Mutations in an antibody Fv modelled against an acyl carrier protein

A glutamine in the last helix of the target, an acyl carrier protein from a Planctomycetota bacterium, sits at the centre of this site, near a phenylalanine and several glutamates. None of these binders has been made or assayed, and all structures and binding effects are computed.

Target: MGIPTINQRVTAAIAEEFELDSAQITPDARLIEDLGLDSLDSVDLIAALEREFKVKCPEAEARNLRTVGEIFEFVAQLQPA

Starting Fv: VH: QVQLVQSGAEVKKPGSSVKVSCKASGGLFSIFLISWVRQAPGQGLEWMGWIRVFDGKTNYAQKFQGRVIITADESSNTAYMELNSLKSEDTAVYYCAKKSFYDYESGDYTPSSPLAIWGQGTMVTVSS VL: DIVLTQTPLSLPVSLGDQASISCRSSQSLLHSNGNTYLHWYLQKPGQSPKLLIYKVSNRASGVPDRFSGSGSGTDFTLKISRVEAEDLGVYFCSQTLRYNRATFGAGTKLELK

Structure prediction before any mutation:
């Protein structure tokens, strides 16, 4: 059993929170246009990410995220290097 | 595609300050980590520090601590590097560069990454 | 304060030669997550540096397979199997082990004999 990657953890959190097929959650996927999430879902997304990664996300900045790839990059820079 | 375009060349006197701009286009600037690296004529690369745009957190190389100020303005998608108390040995090309957190080999993201996107450089000449 | 030492500082070649550049780190670049954060850049005359190799051996997008990286711990090597004219320039190793801080080697100038 390996340690889950950032991609795996983010994908699972999004899939579970919004009841999506993990196969749809690709870096190119647009949150609104491709995954069907609305602007109000950004609150739930932030909460899911904070819960998964034990971080505090600036809500205003996180609401600017448009693609899954941007979420991956945002989470990556919050992790200890 | 992310691009970084820097301000033009500057000539400065010793003791003065310089502020170099780095305007980003493409991508989402608020989630960028922008580094500054300089290169004196005929010399190697010297990392100066970075800024995490969304919260303004900075991390400076010890050599420049107290002389360098790195800032970002999200409204204009522009990062800045200000170097104070200039000396002739500060004559260099100053680059901004964006860290990429994407690992092309694995297709995954990683918390530490190389400088993938570089600006064109800004020549700063310090002479009396 | 991680110091990177490159050898040689100047590497004269003929086109078609194999070239080898060494980078040695003052401390291990192996992270607890299993990654080794040693990278290579190429700076062609009059240009900004460009990422060539990341995490020891992974070629950046668009980098030809004649470039290969190897090494572990503190000792790293960049090899060019057949030098072409567009490969001329200065090669830098770099590390980003902790806090996304970087340091660079002094550079190796690959130039024609």
């Amino acid at each position: 059993m390996g340690i889950p990657t950032i991609n795996q953890r983010v994908t699972a959190a999004i899939a579970e929170e919004f009841e999506l097929d993990s196969a749809q959650i690709t870096p190119d996927a647009r949150l609104i246009e491709d995954l069907g999430l609305d602007s109000l879902d950004s609150v739930d997304l932030i909460a899911a990410l904070e819960r998964e990664f034990k971080v505090k996300c600036p809500e205003a900045e996180a609401r600017n995220l448009r693609t899954v790839g941007e979420i991956f990059e945002f989470v990556a820079q919050l992790q200890p290097a | 595609q992310v691009q970084l375009v820097q301000s033009g060349a500057e000539v400065k006197k010793p003791g003065s300050s310089v502020k170099v701009s780095c305007k980003a286009s493409g991508g989402l600037f608020s989630i960028f980590l922008i580094s500054w690296v300089r290169q004196a004529p005929g010399q190697g690369l010297e990392w100066m520090g970075w800024i995490r745009v969304f919260d303004g957190k900075t991390n400076y190389a010890q050599k420049f601590q107290g002389r360098v100020i790195i800032t970002a303005d999200e409204s204009s998608n522009t990062a800045y590097m200000e170097l104070n108390s200039l000396k002739s040995e500060d004559t260099a090309v100053y680059y901004c560069a964006k860290k990429s957190f994407y690992d092309y080999e694995s297709g995954d993201y990683t918390p530490s990454s190389p400088l993938a996107i570089w600006g064109q450089g800004t020549m700063v000449t310090v002479s009396s | 304060d991680i110091v990177l030492t490159q050898t040689p500082l100047s590497l004269p070649v003929s086109l078609g030669d194999q070239a080898s550049i060494s980078c040695r780190s003052s401390q291990s670049l192996l992270h607890s997550n299993g990654n080794t954060y040693l990278h290579w850049y190429l700076q062609k005359p009059g240009q900004s540096p460009k990422l060539l190799i990341y995490k020891v051996s992974n070629r950046a997008s668009g980098v030809p397979d004649r470039f290969s990286g190897s090494g572990s711990g503190t000792d790293f090597t960049l090899k060019i199997s057949r030098v072409e004219a567009e490969d001329l320039g200065v090669y830098f190793c770099s590390q980003t082990l902790r806090y996304n801080r970087a340091t660079f080697g002094a550079g190796t100038k690959l130039e024609l004999k």

H: and L: mark heavy- and light-chain residues, and unprefixed residues belong to the target. Numbering is sequential along each chain. Each design is built from, and compared with, the best design so far.

Design 1 combines H:S30->R in CDR-H1 with H:D108->W, H:Y109->F and H:S112->K in CDR-H3. H:S30 hydrogen-bonds to E61, H:D108 to T5 and N7, and H:Y109 lies against G69, F72 and E73; H:S112 has no stable contact. Predicted affinity decreases sharply. No reliable complex emerges, though replacing small hydrogen-bonding residues with bulky ones is a plausible cause.

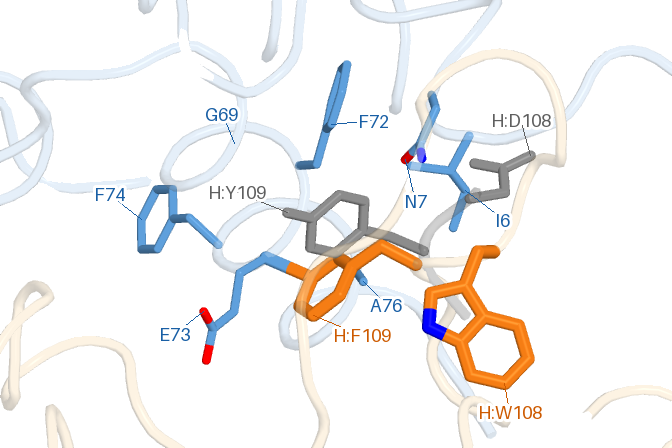
H:Y109->F and H:D108->W near N7, F72 and E73, with old side chains gray, new ones orange and target residues blue. The close-ups each come from a single predicted structure, whose polar contacts are dashed; the text counts only contacts that most of the models share.

Design 2 carries H:G27->Y, H:L28->W, H:S30->R and H:P111->M. H:G27 grazes R66, H:L28 rests on N64, L65 and E70, H:S30 bonds to E61, and H:P111 meets Q79. The set is expected to hurt badly. Its binding mode is uncertain, and three larger side chains may overcrowd CDR-H1.

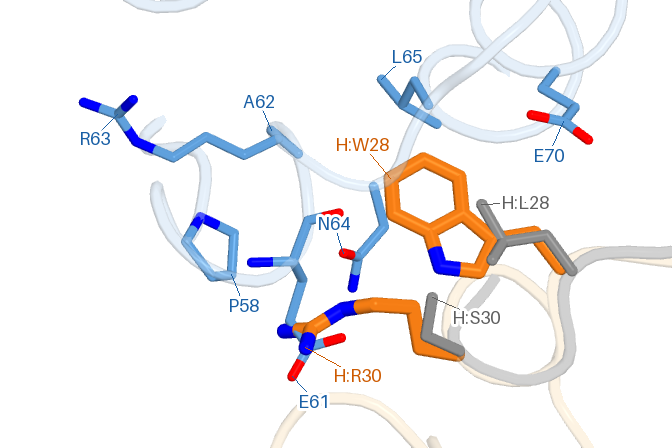
H:L28->W and H:S30->R near E61, N64 and L65, overlaid on the earlier pose.

Design 3 makes H:F54->T and H:F101->S. H:F54, in CDR-H2, nestles among P58, E61, F74, Q77 and L78, while H:F101, in CDR-H3, covers E73, A76 and Q77. Predicted affinity decreases, and the model cannot place the Fv with confidence. Small polar residues probably leave bare the surface that the rings covered.

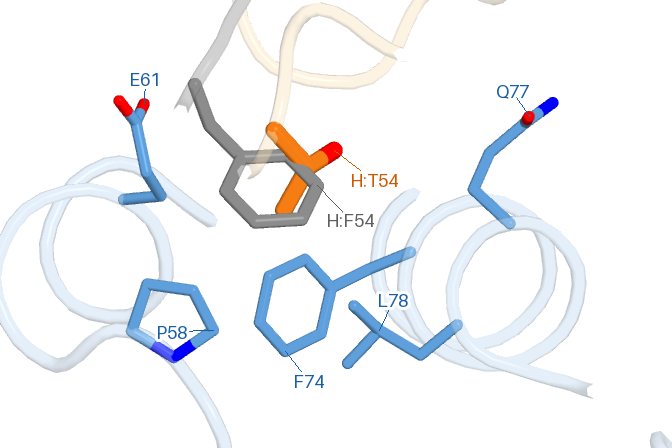
H:F54->T among P58, E61, F74, Q77 and L78.

Design 4 has one mutation, L:N100->F, at a CDR-L3 position with no lasting target contact. Predicted affinity increases greatly, making this the best design so far. The new ring lies against Q77, and the surface it buries presumably outweighs the loss of the H:S30 bond to E61 and the H:Y109 contact with G69.

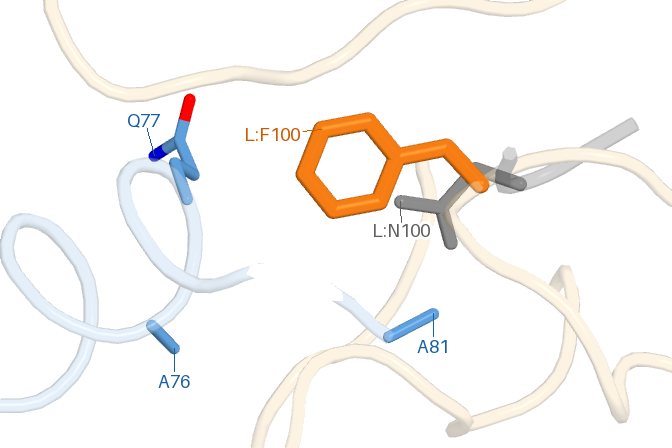
L:N100->F beside A76, Q77 and A81.

Design 5 changes the same position, L:F100->R, replacing the ring on Q77. This is expected to hurt substantially. The arginine hydrogen-bonds to the backbone of Q79, but an exposed bond that competes with water is probably a poor substitute for aromatic packing.

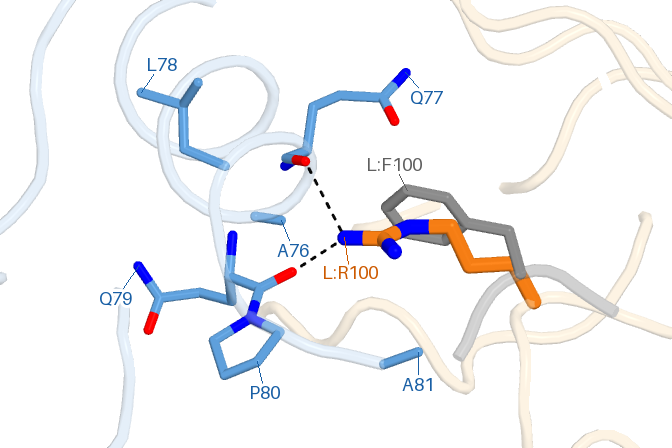
L:F100->R beside Q77 and Q79.

Design 6 keeps L:F100 and pairs H:F32->M with H:P111->I. The old residues only brush the target, H:F32 at Q77 and H:P111 at I6 and A76. A large decrease in predicted affinity follows. The methionine still grazes Q77, the isoleucine settles on A76 and L:F100 reaches A81, but H:F54 loses Q77, H:Y109 its backbone bond to N7, and L:Y99 its packing on P80. Such scattered losses suggest that the loops shift.

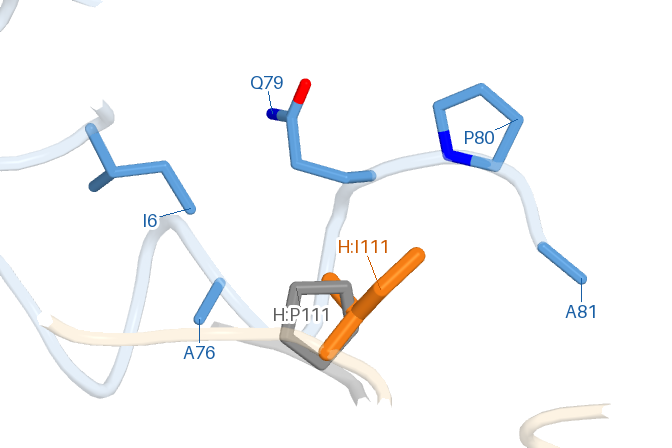
H:P111->I near I6, A76 and Q79.

In design 7, H:P111->I comes with H:D108->N, where the aspartate leans on T5. Predicted affinity decreases. The asparagine touches T5 and N7, the isoleucine meets Q79, and H:Y109 regains G69, so the contacts do not explain the result. Proline restricts the backbone and may help shape CDR-H3.

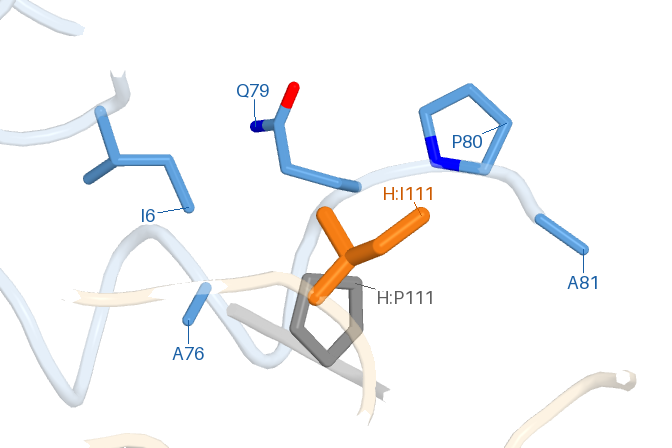
H:P111->I near A76, Q79 and P80.

Design 8 introduces H:I31->N and H:S113->G. H:I31 contacts L65, E70, E73 and F74 and bonds to Q77 through its backbone; H:S113 makes no steady contact. The pair is expected to help, and both mutations are carried forward. The asparagine keeps F74 and the Q77 bond and adds a hydrogen bond to the backbone of E70. An amide may suit this partly polar spot, although the glycine, still out of contact, could contribute through loop shape.

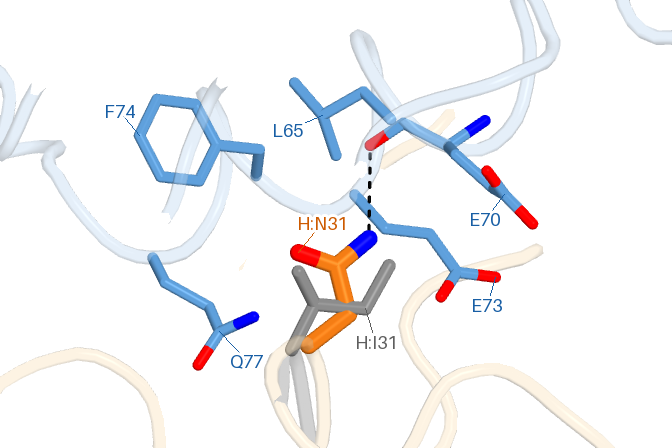
H:I31->N among L65, E70, F74 and Q77.

Design 9 makes H:D108->G, removing the side chain that rests on T5. Predicted affinity decreases steeply, and no dependable pose is found. Glycine both gives up the contact and, next to H:G107, probably makes the loop too flexible.

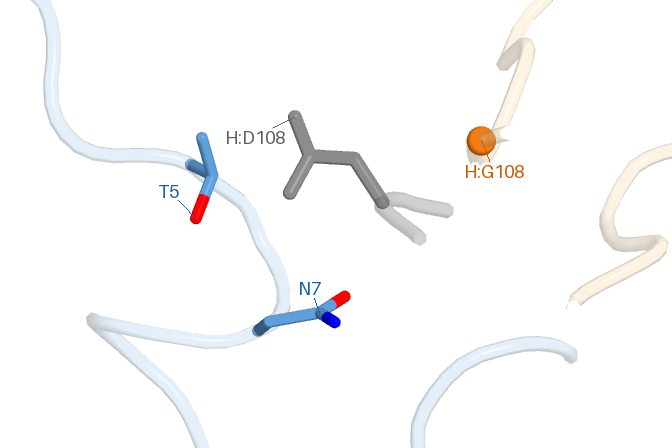
H:D108->G near T5 and N7, overlaid on the earlier pose.

Design 10 combines H:F32->L, H:Y104->P, H:D108->Q and L:Y99->N. H:F32 grazes Q77, H:Y104 has no regular partner, H:D108 touches T5, and L:Y99 covers P80 and A81 while bonding to the P80 backbone. Predicted affinity increases, and all four enter the best design so far. The glutamine hydrogen-bonds to T5 and lies against T5 and N7, and H:N31 gains a backbone bond to E61. H:L32 and L:N99 barely reach the target, and H:P104 stays clear. The longer amide at H:108 is a plausible contributor, but its effect is not isolated.

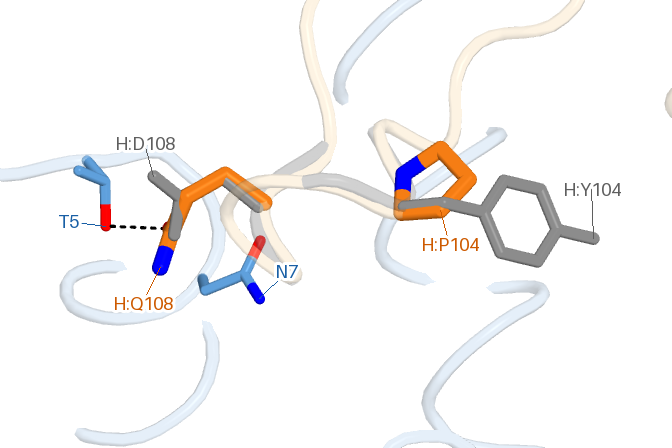
H:D108->Q and H:Y104->P, with T5 and N7.

Design 11 carries H:F54->N, H:Y109->Q, H:P111->G and L:F100->Y. H:F54 occupies the patch around F74 and L78; H:Y109 contacts P27, F72 and E73, with a backbone bond to N7; H:P111 touches A81; and L:F100 spans Q77 and A81. Together they are expected to hurt severely. The pose becomes uncertain, perhaps because two packing rings and a loop proline go at once.

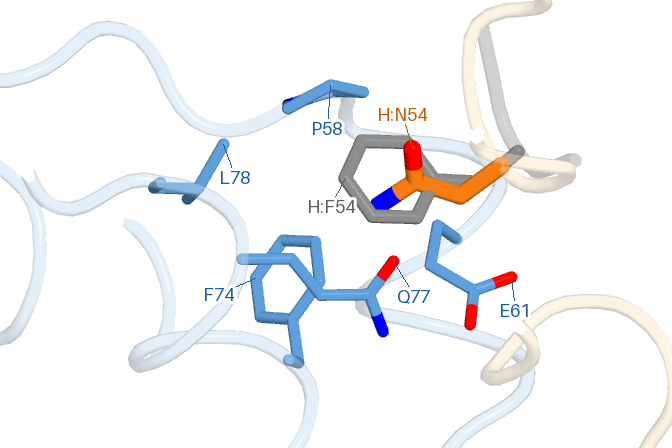
H:F54->N near P58, F74 and L78, overlaid on the earlier pose.

Design 12 makes H:S30->N and H:R52->L. The serine now hydrogen-bonds to E61 and N64, and the CDR-H2 arginine lies along Q77 and bonds to its backbone. Predicted affinity decreases markedly, with no trustworthy complex. Leucine cannot supply the arginine's hydrogen bond, and asparagine may fit poorly in the serine's place; either could be responsible.

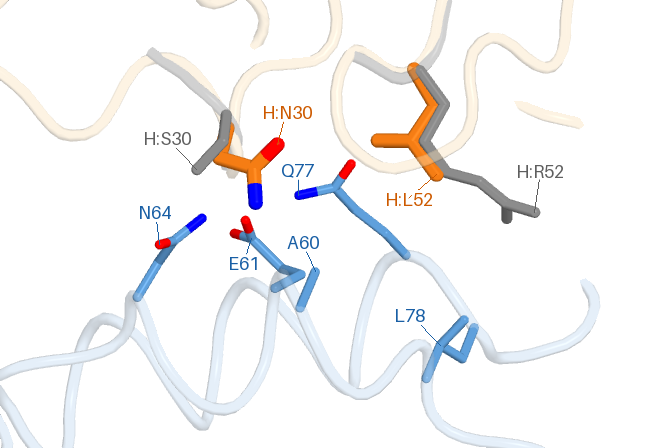
H:S30->N and H:R52->L near E61, N64 and Q77, overlaid on the earlier pose.

Design 13 tests H:F101->L alone, at the ring covering E73, A76 and Q77. The mutation is expected to hurt. Leucine keeps E73 and Q77 but misses A76. H:N31 gains a bond to E73 and H:L33 meets Q77, while the bonds from H:S30 to E61 and N64, and from H:N31 to E61, disappear. The ring's breadth seems to matter beyond its hydrophobicity.

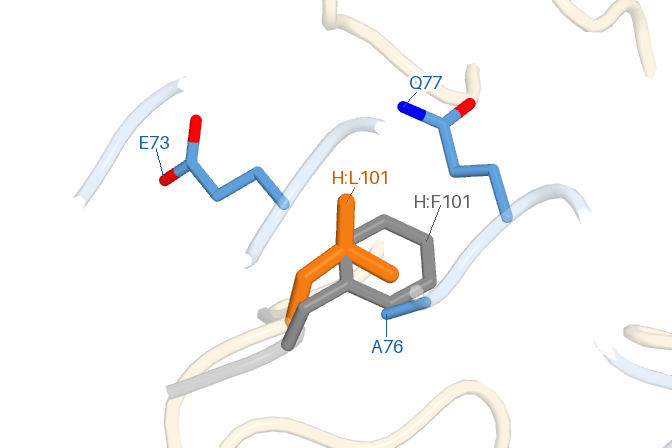
H:F101->L against E73, A76 and Q77.

Design 14 brings together H:N31->I, H:G107->D, H:Y109->A and L:N99->T. H:N31 touches F74 and bonds to E61, E70 and Q77; H:G107 and H:Y109 make backbone bonds to N7, with the tyrosine also on P27, F72 and E73; L:N99 skims A81. Predicted affinity decreases. The N7 bonds survive and the threonine still skims A81, but the isoleucine retains only the Q77 bond, and the alanine packs only on I6 and F72. H:S30 loses its bonds, and the salt bridge from H:K98 to E73 breaks. Lost polar contacts and reduced packing may both count.

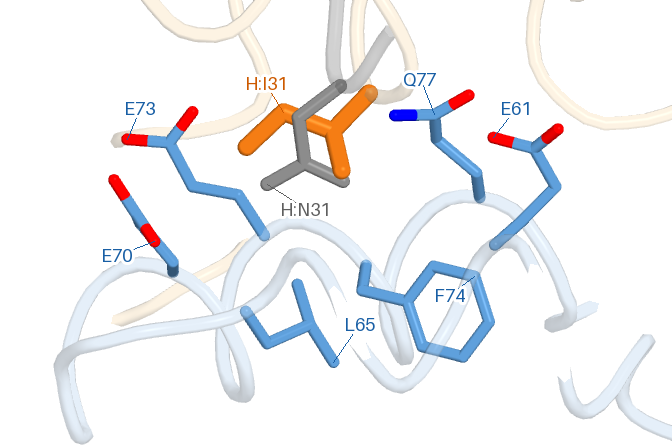
H:N31->I near E61, E70, F74 and Q77.

Design 15 makes H:L28->N, at the leucine on N64, L65 and E70, and H:N31->D, at the amide bonded to the E70 backbone. The pair is expected to hurt greatly, and the model settles on no clear pose. Aspartate lacks a side-chain donor and brings negative charge near E61, E70 and E73, while asparagine likely covers L65 less well.

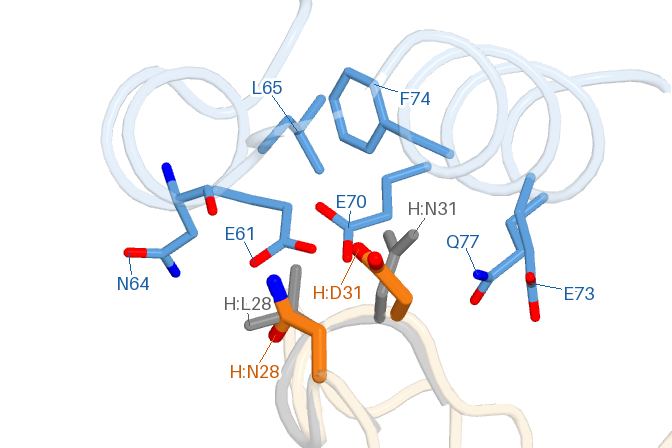
H:N31->D and H:L28->N near E61, L65 and E70, overlaid on the earlier pose.

Design 16 changes the same two residues with H:L28->F and H:N31->L, and adds H:L32->I and H:T110->D, where the old residues graze Q77 and A76, respectively. Predicted affinity decreases strongly. The phenylalanine misses L65. H:L31 packs on L65, E70 and F74 but lacks the bonds to E61 and E70, and H:S30 loses N64. The other two remain marginal. Extra nonpolar bulk appears not to repay the lost hydrogen bonds.

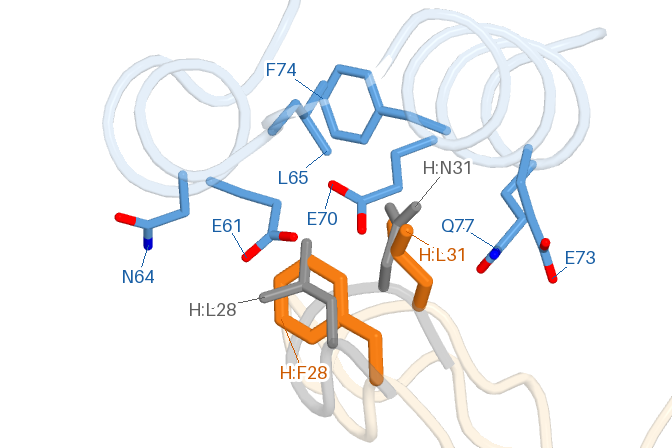
H:N31->L and H:L28->F near N64, L65, E70 and F74.

Design 17 makes only H:F54->K, at the ring among P58, E61, F74, Q77 and L78. It is expected to hurt heavily. Lysine touches E61 and F74 and hydrogen-bonds to Q77, but leaves P58 and L78. H:R52 no longer packs on Q77, and the bonds from H:S30 to N64 and H:N31 to E61 are lost. Despite the nearby glutamate, this patch apparently prefers a nonpolar ring to a positive charge.

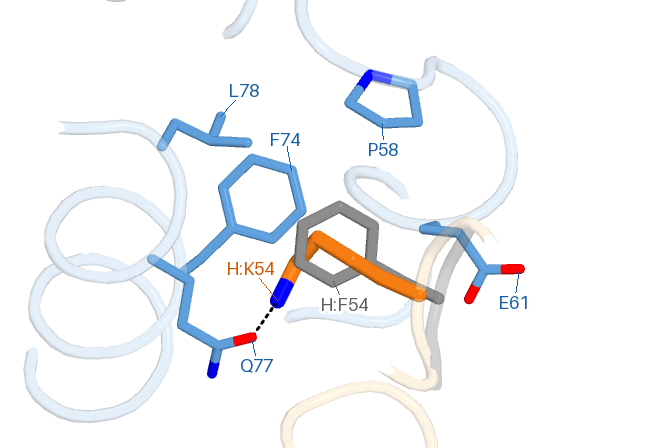
H:F54->K among P58, E61, F74, Q77 and L78.

Design 18 pairs H:F101->Q, at the ring over E73, A76 and Q77, with L:S32->K, at a CDR-L1 serine without stable contact. The decrease in predicted affinity is large. Glutamine touches A76 and bonds to its backbone but abandons E73 and Q77, and the lysine merely brushes I3. CDR-H1 loses the same bonds as in design 13, suggesting that the ring helps seat that neighbouring loop.

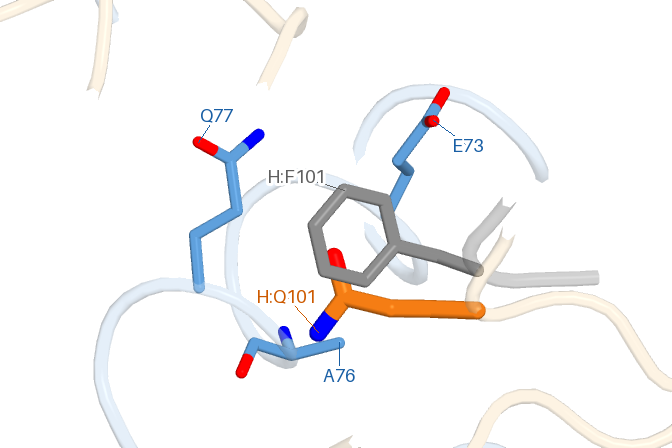
H:F101->Q beside E73, A76 and Q77.

Design 10 is the best overall, with a confidently modelled interface and a large increase in predicted affinity over the start. It carries H:I31->N, H:F32->L, H:Y104->P, H:D108->Q, H:S113->G, L:Y99->N and L:N100->F.

Final Fv: VH: QVQLVQSGAEVKKPGSSVKVSCKASGGLFSNLLISWVRQAPGQGLEWMGWIRVFDGKTNYAQKFQGRVIITADESSNTAYMELNSLKSEDTAVYYCAKKSFYDPESGQYTPSGPLAIWGQGTMVTVSS VL: DIVLTQTPLSLPVSLGDQASISCRSSQSLLHSNGNTYLHWYLQKPGQSPKLLIYKVSNRASGVPDRFSGSGSGTDFTLKISRVEAEDLGVYFCSQTLRNFRATFGAGTKLELK

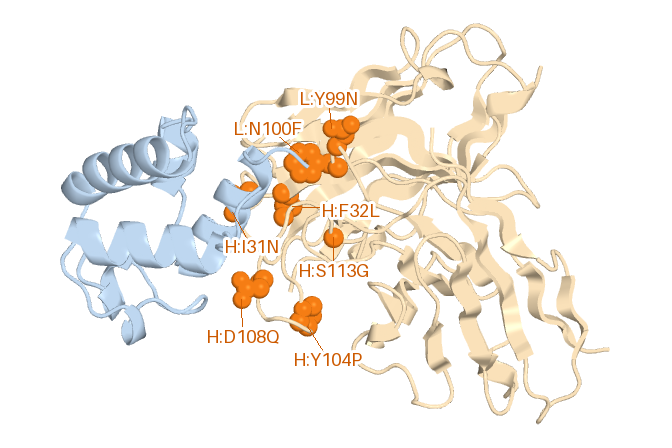
The final complex, with the target pale blue, the binder pale orange and side chains that differ from the start as orange spheres.

The predictions favor surrounding Q77 with aromatic rings: H:F54 toward P58, F74 and L78, H:F101 toward E73 and A76, and L:F100 toward A81. Single mutations support each of these. At H:108 they favor a side chain over glycine, with glutamine reaching T5 and N7 in the best design.

On evidence from combined mutations, they also favor leucine at H:28 against L65, serine at H:30 for E61 and N64, asparagine at H:31 for the E70 backbone, arginine at H:52 for Q77, tyrosine at H:109 on F72, and proline at H:111. H:K98, never mutated, pairs with E73. The predictions disfavor trading the rings for smaller or charged side chains, crowding CDR-H1, placing an acid among the target's glutamates, and loosening CDR-H3 where it meets T5 and N7.